Q: What is the target?

A: It is a metal-binding protein.

Target sequence: MANKFSCTECNFLNCYRHDSDFPRKCLTTAPQGDDLLQESLTRYAGDESVKKIMLAAAQVEGQYYGQLTRVEEIIVFAKKIGARKIGIASCAGLIQENRIFADILRANGLQAFGVLCKVGAQDKCEVGIEDRDKIRPGQYEAMCNPIMQAELCNKEKTDLNVISGLCVGHDSLFIKHSEAPVTYLIVKDRVLAHNPIGALNTSHSYYSRVMAGVRLNEEDQALAIRK

Q: Where does the binder sit? It starts from this sequence: NELTDEEEDEMMAITRKAVDALARIMITGDLEEFRREIDKYMNQLYEVAPKLVKNQAKSLIDFARLYLDDGLISEEQYRAVVAFLEQFLQ

Predicted starting complex, target first:
């Protein structure tokens, strides 16, 4: 655990070229790396659904390198895996964008099935969210229901599900309950117009607060200390 | 043939600075500063792990190619970086 090289610390990309000696602590050459490599290769060879996804992804990258937007990549990928019905798990704030995405899918011969995050129309309190944790305590406040979004896609038998702007954590629940493969169109970030890379690119300037440590409210101060 | 843990830490610190120098081109566009910094860091790397100098130059070229493909540096900047780094591939 303590002596393992995280790829976030890599300055070499030897795995990219495979033409030089790997650093001593590289995850490719670290203990158990060879067993995990062989295990992964066995899964690609032995599971047709895994193989189909892997080959389609590689073909999108290789045949269209540098040419497609993400919207277009999703369409080509969907066609390469034989998907016909595309699920869209979306947030209410992006309804117009997701309507446009559904229209684009249909213009490309695909079916679209969208499910809004507030589906089920239940108050946050129904799942144990305390009133004080609402944006507006004392009122009905619709919960996001990513499990119901996933289960509706499953019942509809969508072939590929696209996350389009789900909140942090809600996307995790959607992924965990989705039977079809899941990919992303939009990663929700209200502060940065859904471009979270912007906080990284300005982490030494405008968003330097992310480097200084997240300012936690008083209740959460126990989360700030790690050893 | 193998670096000690201390030598590996030094090597990783030096090579991080080289990668950071390349990335600064995206911000400043200053190729002369890049050349000066890389000369310094490659000399430091030679003192600690001379066998990795060629590998680091190849890695910097790979990073530069990925930046070019993502539109983060211009083709002119890419070619200047590669031309400079070729001296370390001997």
């Amino acid at each position: 655990m303590a002596n393992k090289f995280s790829c976030t610390e890599c300055n070499f990309l030897n795995c990219y070229r495979h033409d030089s000696d790997f650093p001593r602590k590289c995850l490719t050459t670290a203990p158990q790396g060879d067993d995990l490599l062989q295990e992964s290769l066995t899964r690609y060879a032995g599971d047709e659904s895994v193989k189909k996804i892997m080959l389609a992804a590689a073909q999108v990258e290789g045949q269209y390198y540098g040419q497609l937007t993400r919207v277009e990549e999703i369409i080509v990928f969907a066609k390469k895996i034989g998907a016909r019905k595309i699920g869209i798990a979306s947030c209410a704030g992006l309804i117009q964008e997701n309507r446009i995405f559904a229209d684009i899918l249909r213009a490309n011969g695909l079916q679209a099935f969208g499910v809004l995050c507030k589906v089920g129309a239940q108050d946050k309190c129904e799942v144990g969210i305390e009133d004080r944790d609402k944006i507006r305590p004392g009122q009905y406040e619709a919960m996001c229901n990513p499990i119901m979004q996933a289960e509706l896609c499953n019942k509809e038998k969508t072939d590929l599900n696209v996350i389009s702007g789900l909140c942090v954590g809600h996307d995790s629940l959607f992924i965990k309950h989705s039977e079809a493969p899941v990919t992303y169109l939009i990663v929700k970030d209200r502060v940065l117009a859904h471009n979270p890379i912007g906080a990284l690119n300005t982490s030494h300037s405008y968003y330097s607060r992310v480097m200084a440590g997240v300012r936690l409210n008083e209740e959460d101060q126990a989360l700030a200390i790690r050893k | 043939n193998e670096l000690t843990d201390e030598e590996e830490d030094e090597m990783m610190a030096i090579t991080r600075k080289a990668v950071d120098a390349l990335a600064r081109i995206m911000i400043t566009g200053d190729l002369e500063e890049f050349r000066r910094e890389i000369d310094k860091y490659m000399n430091q790397l030679y003192e600690v792990a001379p066998k990795l100098v060629k590998n680091q130059a190849k890695s910097l070229i790979d990073f530069a190619r990925l930046y070019l493909d993502d539109g983060l540096i211009s083709e002119e900047q890419y070619r200047a970086v590669v031309a400079f780094l070729e001296q370390f591939l001997q």

A: The minibinder lays helices 1 and 3 against the target's stretch from E9 to K25, mostly loop with helix at N14, Y16 and R17, and also reaches the target's Y65. All structures and outcomes here are computed from models of the complex, not measured. Each variant is built on the best design so far, called the template, and compared with it.

Q: Are D5W, F63N and D69V together harmful or helpful to the complex?

A: Very harmful, by prediction, and no reliable pose emerges. In the template, D5 in helix 1 forms a salt bridge with the target's R24. In helix 3, F63 rests against the target's N11 and L13, and D69 hydrogen-bonds to its Y65. The variant removes both charges and the phenyl ring at once, so the cause cannot be singled out.

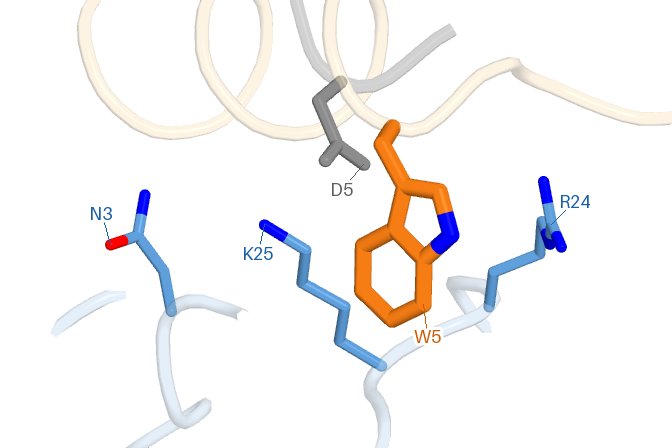
Binder change D5W is shown near the target's N3, R24 and K25, with the old side chain gray, the new one orange and target residues blue. Throughout, dashed lines are the polar contacts of just the one model drawn; the text counts only contacts that most of the models share.

Q: Does the variant with V19D and D62N lose or gain affinity?

A: It is predicted to lose a great deal, and its placement is uncertain. The binder's V19, in helix 1, lies against the target's N11, while D62 in helix 3 pairs with the target's R17. Putting a charge at a nonpolar contact could be costly, as could neutralizing D62, but the two are not separated.

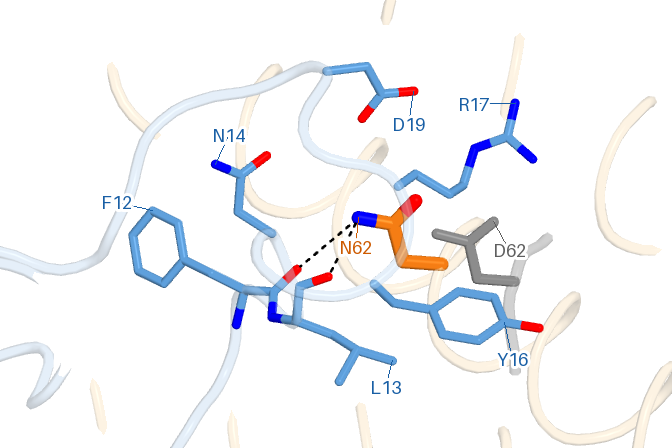
Binder change D62N is shown with the target's F12, L13, N14, Y16, R17 and D19.

Q: Would E8Y with L52W hurt how the binder sticks?

A: No, the pair is predicted to help, and it becomes the template. In helix 1, Y8 gives up the salt bridge from E8 to the target's R24, but lies along that arginine and hydrogen-bonds to its backbone. In helix 3, L52 only grazes the target's F12, whereas W52 settles against F12 and P23. Broad rings plausibly cover this surface better, though the credit belongs to the pair.

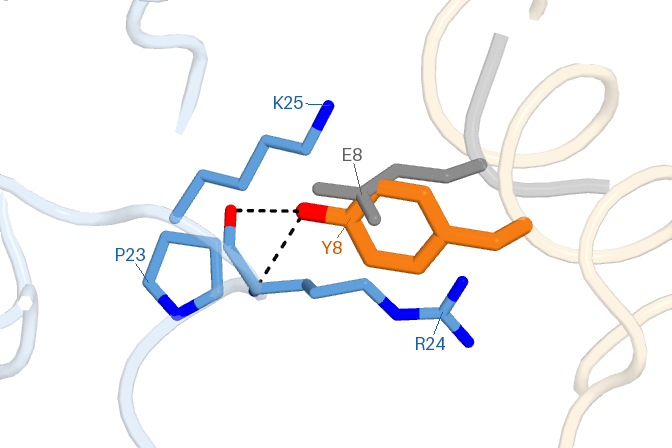
Binder change E8Y is shown beside the target's P23, R24 and K25.

Q: Is Q56F harmful or helpful?

A: Helpful in the model, and it is carried forward. Q56 in helix 3 hydrogen-bonds to the backbone of the target's N11 and touches F12. F56 cannot make that bond, but presses against both residues. Nearby, the binder's Y8 now reaches the target's P23, and W52 reaches F22. Nonpolar contact around F12 appears to outweigh the lost hydrogen bonds, which include ones from the binder's N55 and S59.

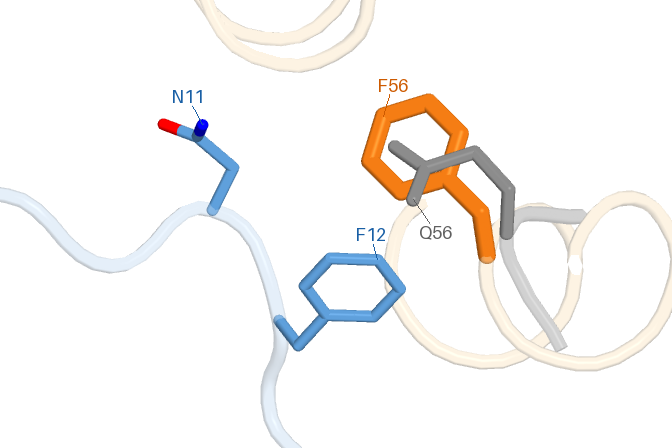
Binder change Q56F is shown with the target's N11 and F12.

Q: Does F63Y lose or gain affinity?

A: Neither, according to the prediction, so the template stays. Both rings lie against the target's N11 and L13. The added hydroxyl finds no hydrogen-bond partner on the target, which may be why it brings no benefit.

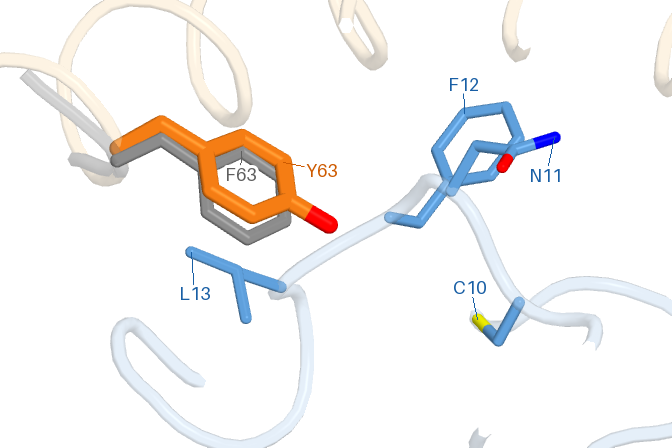
Binder change F63Y is shown with the target's C10, N11, F12 and L13.

Q: Would D62V together with F63Y hurt binding?

A: No, the predicted effect is negligible, and neither is kept. V62 loses the salt bridge to the target's R17 but still leans on Y16 and R17, while Y63 keeps the old ring's contacts. Since F63Y alone is neutral, the salt bridge from position 62 looks dispensable when a nonpolar side chain takes its place.

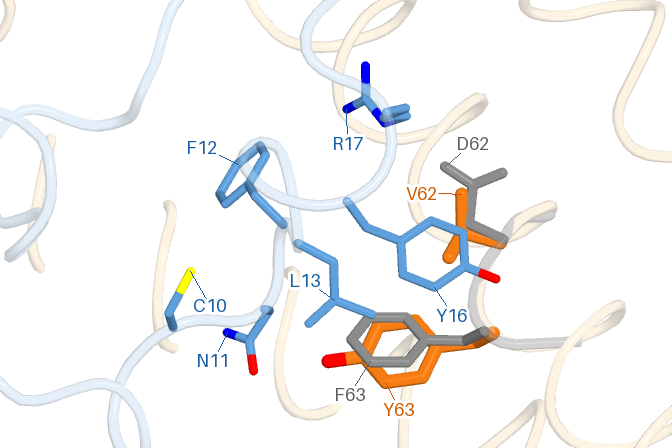
Binder changes D62V and F63Y are shown with the target's C10, N11, F12, L13, Y16 and R17.

Q: Is D69E harmful or helpful to the complex?

A: Harmful, the model says. Both acids touch the target's Y65 and hydrogen-bond to it, so the contacts do not explain the loss. Glutamate is longer and more flexible, and may pay more to hold the same position.

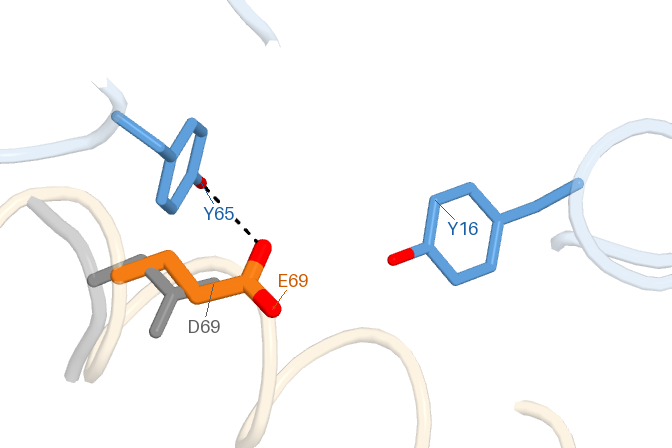
Binder change D69E is shown near the target's Y16 and Y65.

Q: Does the variant with L3F, I27V and N55H lose or gain affinity?

A: It loses predicted affinity. F3, in the binder's opening loop, keeps the backbone hydrogen bond to the target's R24, and position 27 in helix 1 has little target contact either way. N55 in helix 3 hydrogen-bonds to the target's N14 and the backbone of D21, whereas H55 merely brushes the site. The binder's Y8 and W52 also lose touch with the target's P23. Histidine is the likeliest culprit, but it is not isolated.

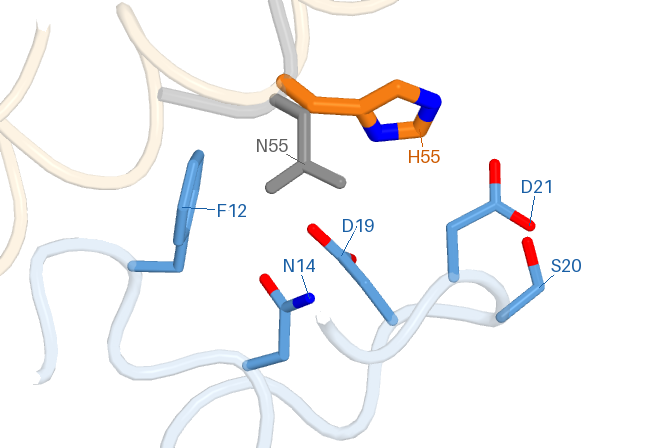
Binder change N55H is shown with the target's F12, N14, D19, S20 and D21.

Q: Would L3G, S59D and D62V together hurt how the binder sticks?

A: No, they should help, by prediction, and this variant becomes the template. D59 in helix 3 keeps the serine's contacts with the target's F12 and L13, including a hydrogen bond to the L13 backbone, and adds a salt bridge to R17. V62 gives up its predecessor's bridge to R17 and nestles against L13, Y16 and R17. The arginine's acidic partner thus moves one helical turn. G3 loses the backbone bond to the target's R24, but the binder's T4 makes one instead. The rearrangement around R17 is a plausible source of the gain, although no change earns the credit alone.

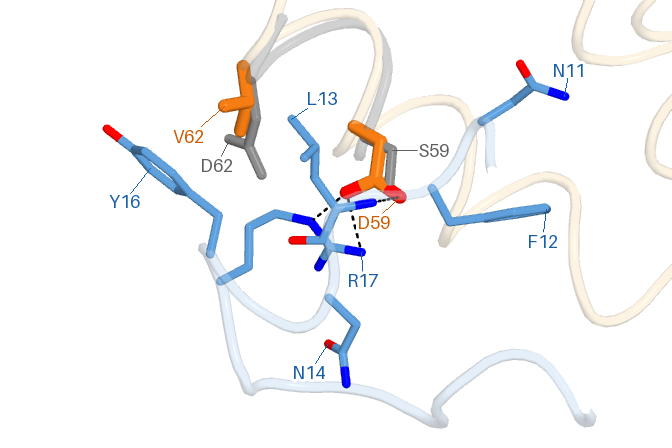
Binder changes S59D and D62V are shown with the target's N11, F12, L13, N14, Y16 and R17.

Q: Are F56M and F63W together harmful or helpful?

A: Neither; they are computed to be roughly neutral, and the template stands. M56 keeps contact with the target's F12 but leaves N11, while W63 spreads from L13 onto N11 and F12. The larger ring may make up for the slimmer methionine. The binder's N55 also loses hydrogen bonds to the target's R17 and D21.

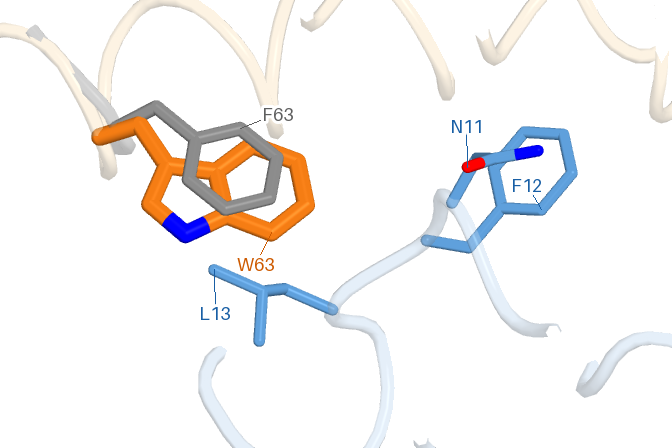
Binder change F63W is shown with the target's N11, F12 and L13.

Q: Does the variant with D5Y, T15I and K58E lose or gain affinity?

A: It loses heavily in the prediction, with no dependable pose. In the template, D5 pairs with the target's R24 and K25, T15 in helix 1 hydrogen-bonds to its N11, and K58 in helix 3 pairs with its D19. E58 might relieve repulsion from the target's R17, but would face a like charge in D19. Any of these disruptions could be responsible.

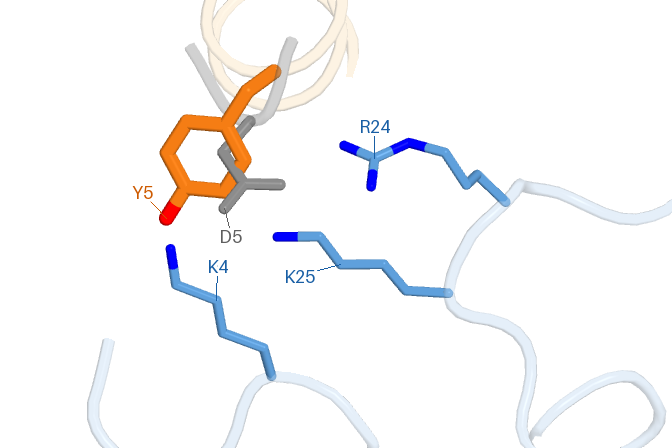
Binder change D5Y is shown near the target's K4, R24 and K25, with the variant laid onto the template's pose.

Q: Would F56Y hurt binding?

A: Yes, it is predicted to hurt. Y56 still meets the target's N11 and F12, but its hydroxyl gains no bond to the target, and the binder's Y8 loses contact with P23. As with glutamine, a polar tip seems to suit this spot less well than a plain phenyl ring.

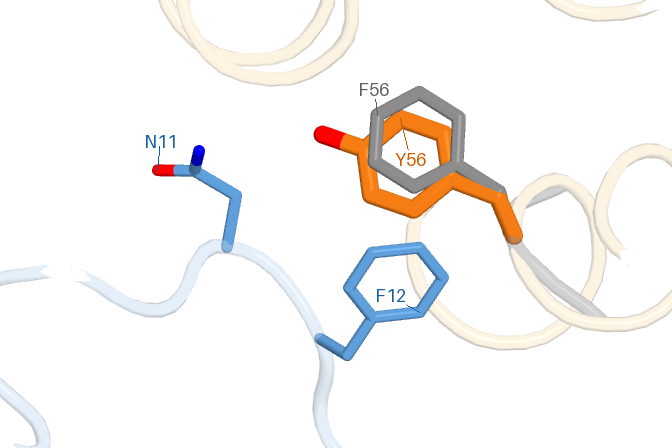
Binder change F56Y is shown with the target's N11 and F12.

Q: Are D5F, Y8E and R16L together harmful or helpful?

A: Strongly harmful in the model, which cannot place the binder with confidence. The changes remove the acid that pairs with the target's R24 and K25 and the ring that covers P23 through K25. The binder's R16, in helix 1, hardly reaches the target's N11. Every variant with an aromatic residue at position 5 fares very badly, though always alongside other changes.

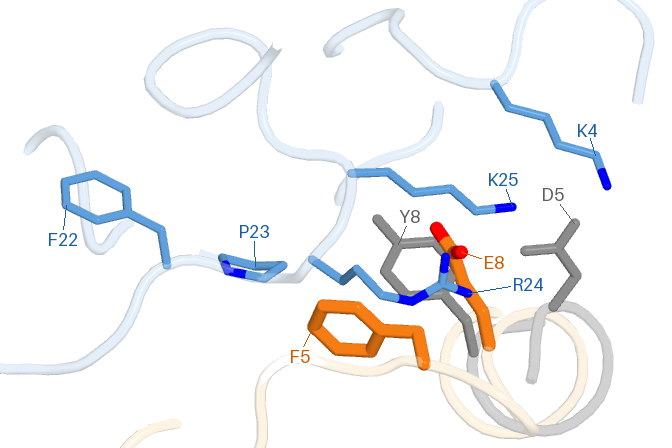
Binder changes D5F and Y8E are shown near the target's K4, F22, P23, R24 and K25, with the variant laid onto the template's pose.

Q: Does the variant with T15M, D59Y and V62W lose or gain affinity?

A: The predicted loss is large. The new side chains all touch the target, but M15 drops the hydrogen bond to its N11, and Y59 drops both the R17 salt bridge and the bond to the L13 backbone. W62 meets the same residues as valine. The binder's Y8 and M12 slip off the target's P23, and W52 off F22, suggesting that the added bulk disturbs the fit.

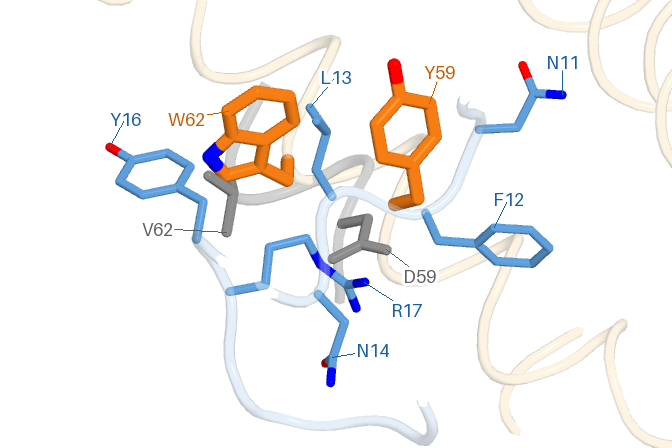
Binder changes D59Y and V62W are shown with the target's N11, F12, L13, N14, Y16 and R17.

Q: Would T4D, Y8E and L66M together hurt how the binder sticks?

A: Yes, a loss is expected. D4 in the opening loop trades a backbone bond to the target's R24 for a salt bridge, and E8 hydrogen-bonds to the backbone of R24 and K25. In helix 3, M66 lies against the target's L13 and Y16, where leucine only skims Y16. These contacts look favorable and do not readily explain the result. Losing the ring at position 8 may matter, as may losing the bridge from the binder's D5 to K25.

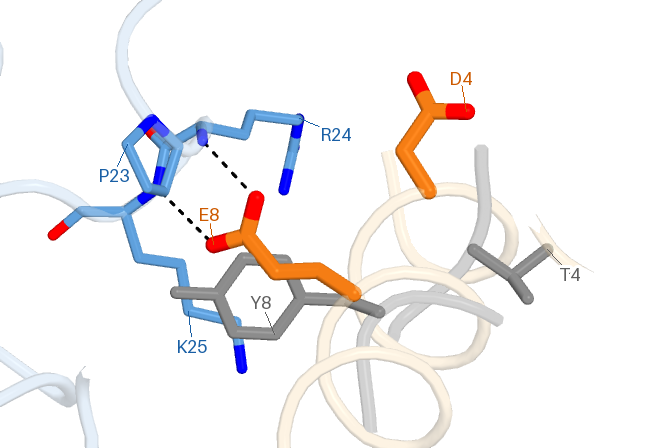
Binder changes Y8E and T4D are shown with the target's P23, R24 and K25.

Q: Is W52Q harmful or helpful?

A: Harmful, by prediction. W52 spans the target's F12, D21, F22 and P23, while Q52 retains only F12. This lone change suggests that the broad ring is valuable because it fills the space between F12 and the D21 to P23 loop.

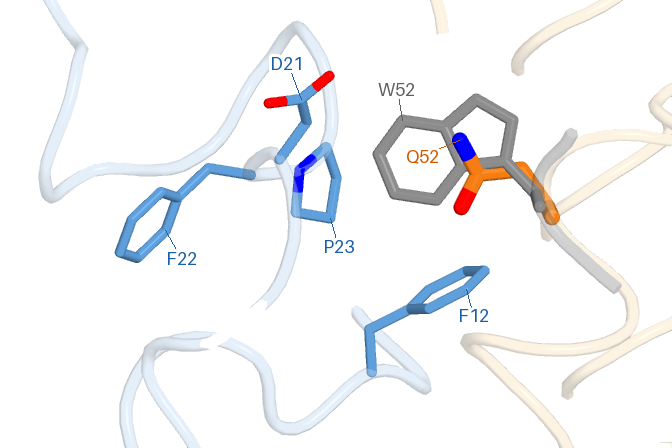
Binder change W52Q is shown with the target's F12, D21, F22 and P23.

Q: Which design is best overall?

A: The template carrying L3G, E8Y, L52W, Q56F, S59D and D62V. It is predicted to bind far better than the starting design, with a confidently modelled interface.

Final sequence: NEGTDEEYDEMMAITRKAVDALARIMITGDLEEFRREIDKYMNQLYEVAPKWVKNFAKDLIVFARLYLDDGLISEEQYRAVVAFLEQFLQ

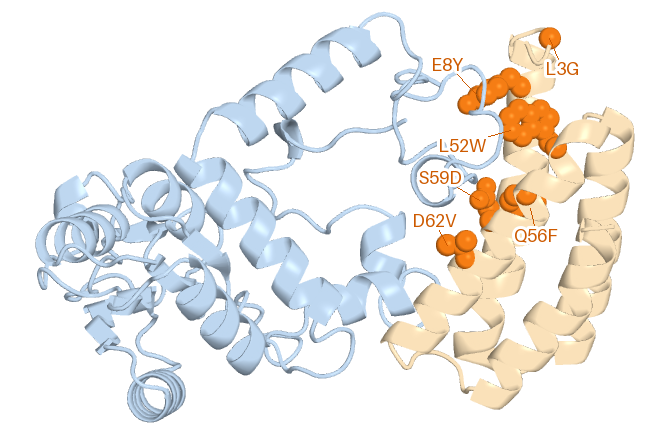
The final complex is shown with the target pale blue, the binder pale orange and side chains that differ from the start as orange spheres.

Q: What does this target want from a binder?

A: The predictions favor nonpolar cover around the target's F12 and P23, most clearly tryptophan at binder position 52 and phenylalanine at 56. Evidence from combined changes also favors tyrosine at 8, aspartate at 59 to meet the target's R17, and valine at 62 beside its L13 and Y16. Position 63 tolerates different aromatic rings.

Around this core, they favor short polar side chains: the binder's D69 for the target's Y65 and, less certainly, D5 for R24 and K25, T15 for N11, and N55 for R17 through D21.

They argue against glutamine at 52, a polar tip at 56 and a longer acid at 69. Aromatics at 5 and bulky replacements at 15, 59 and 62 also look risky, though these appear only in combinations.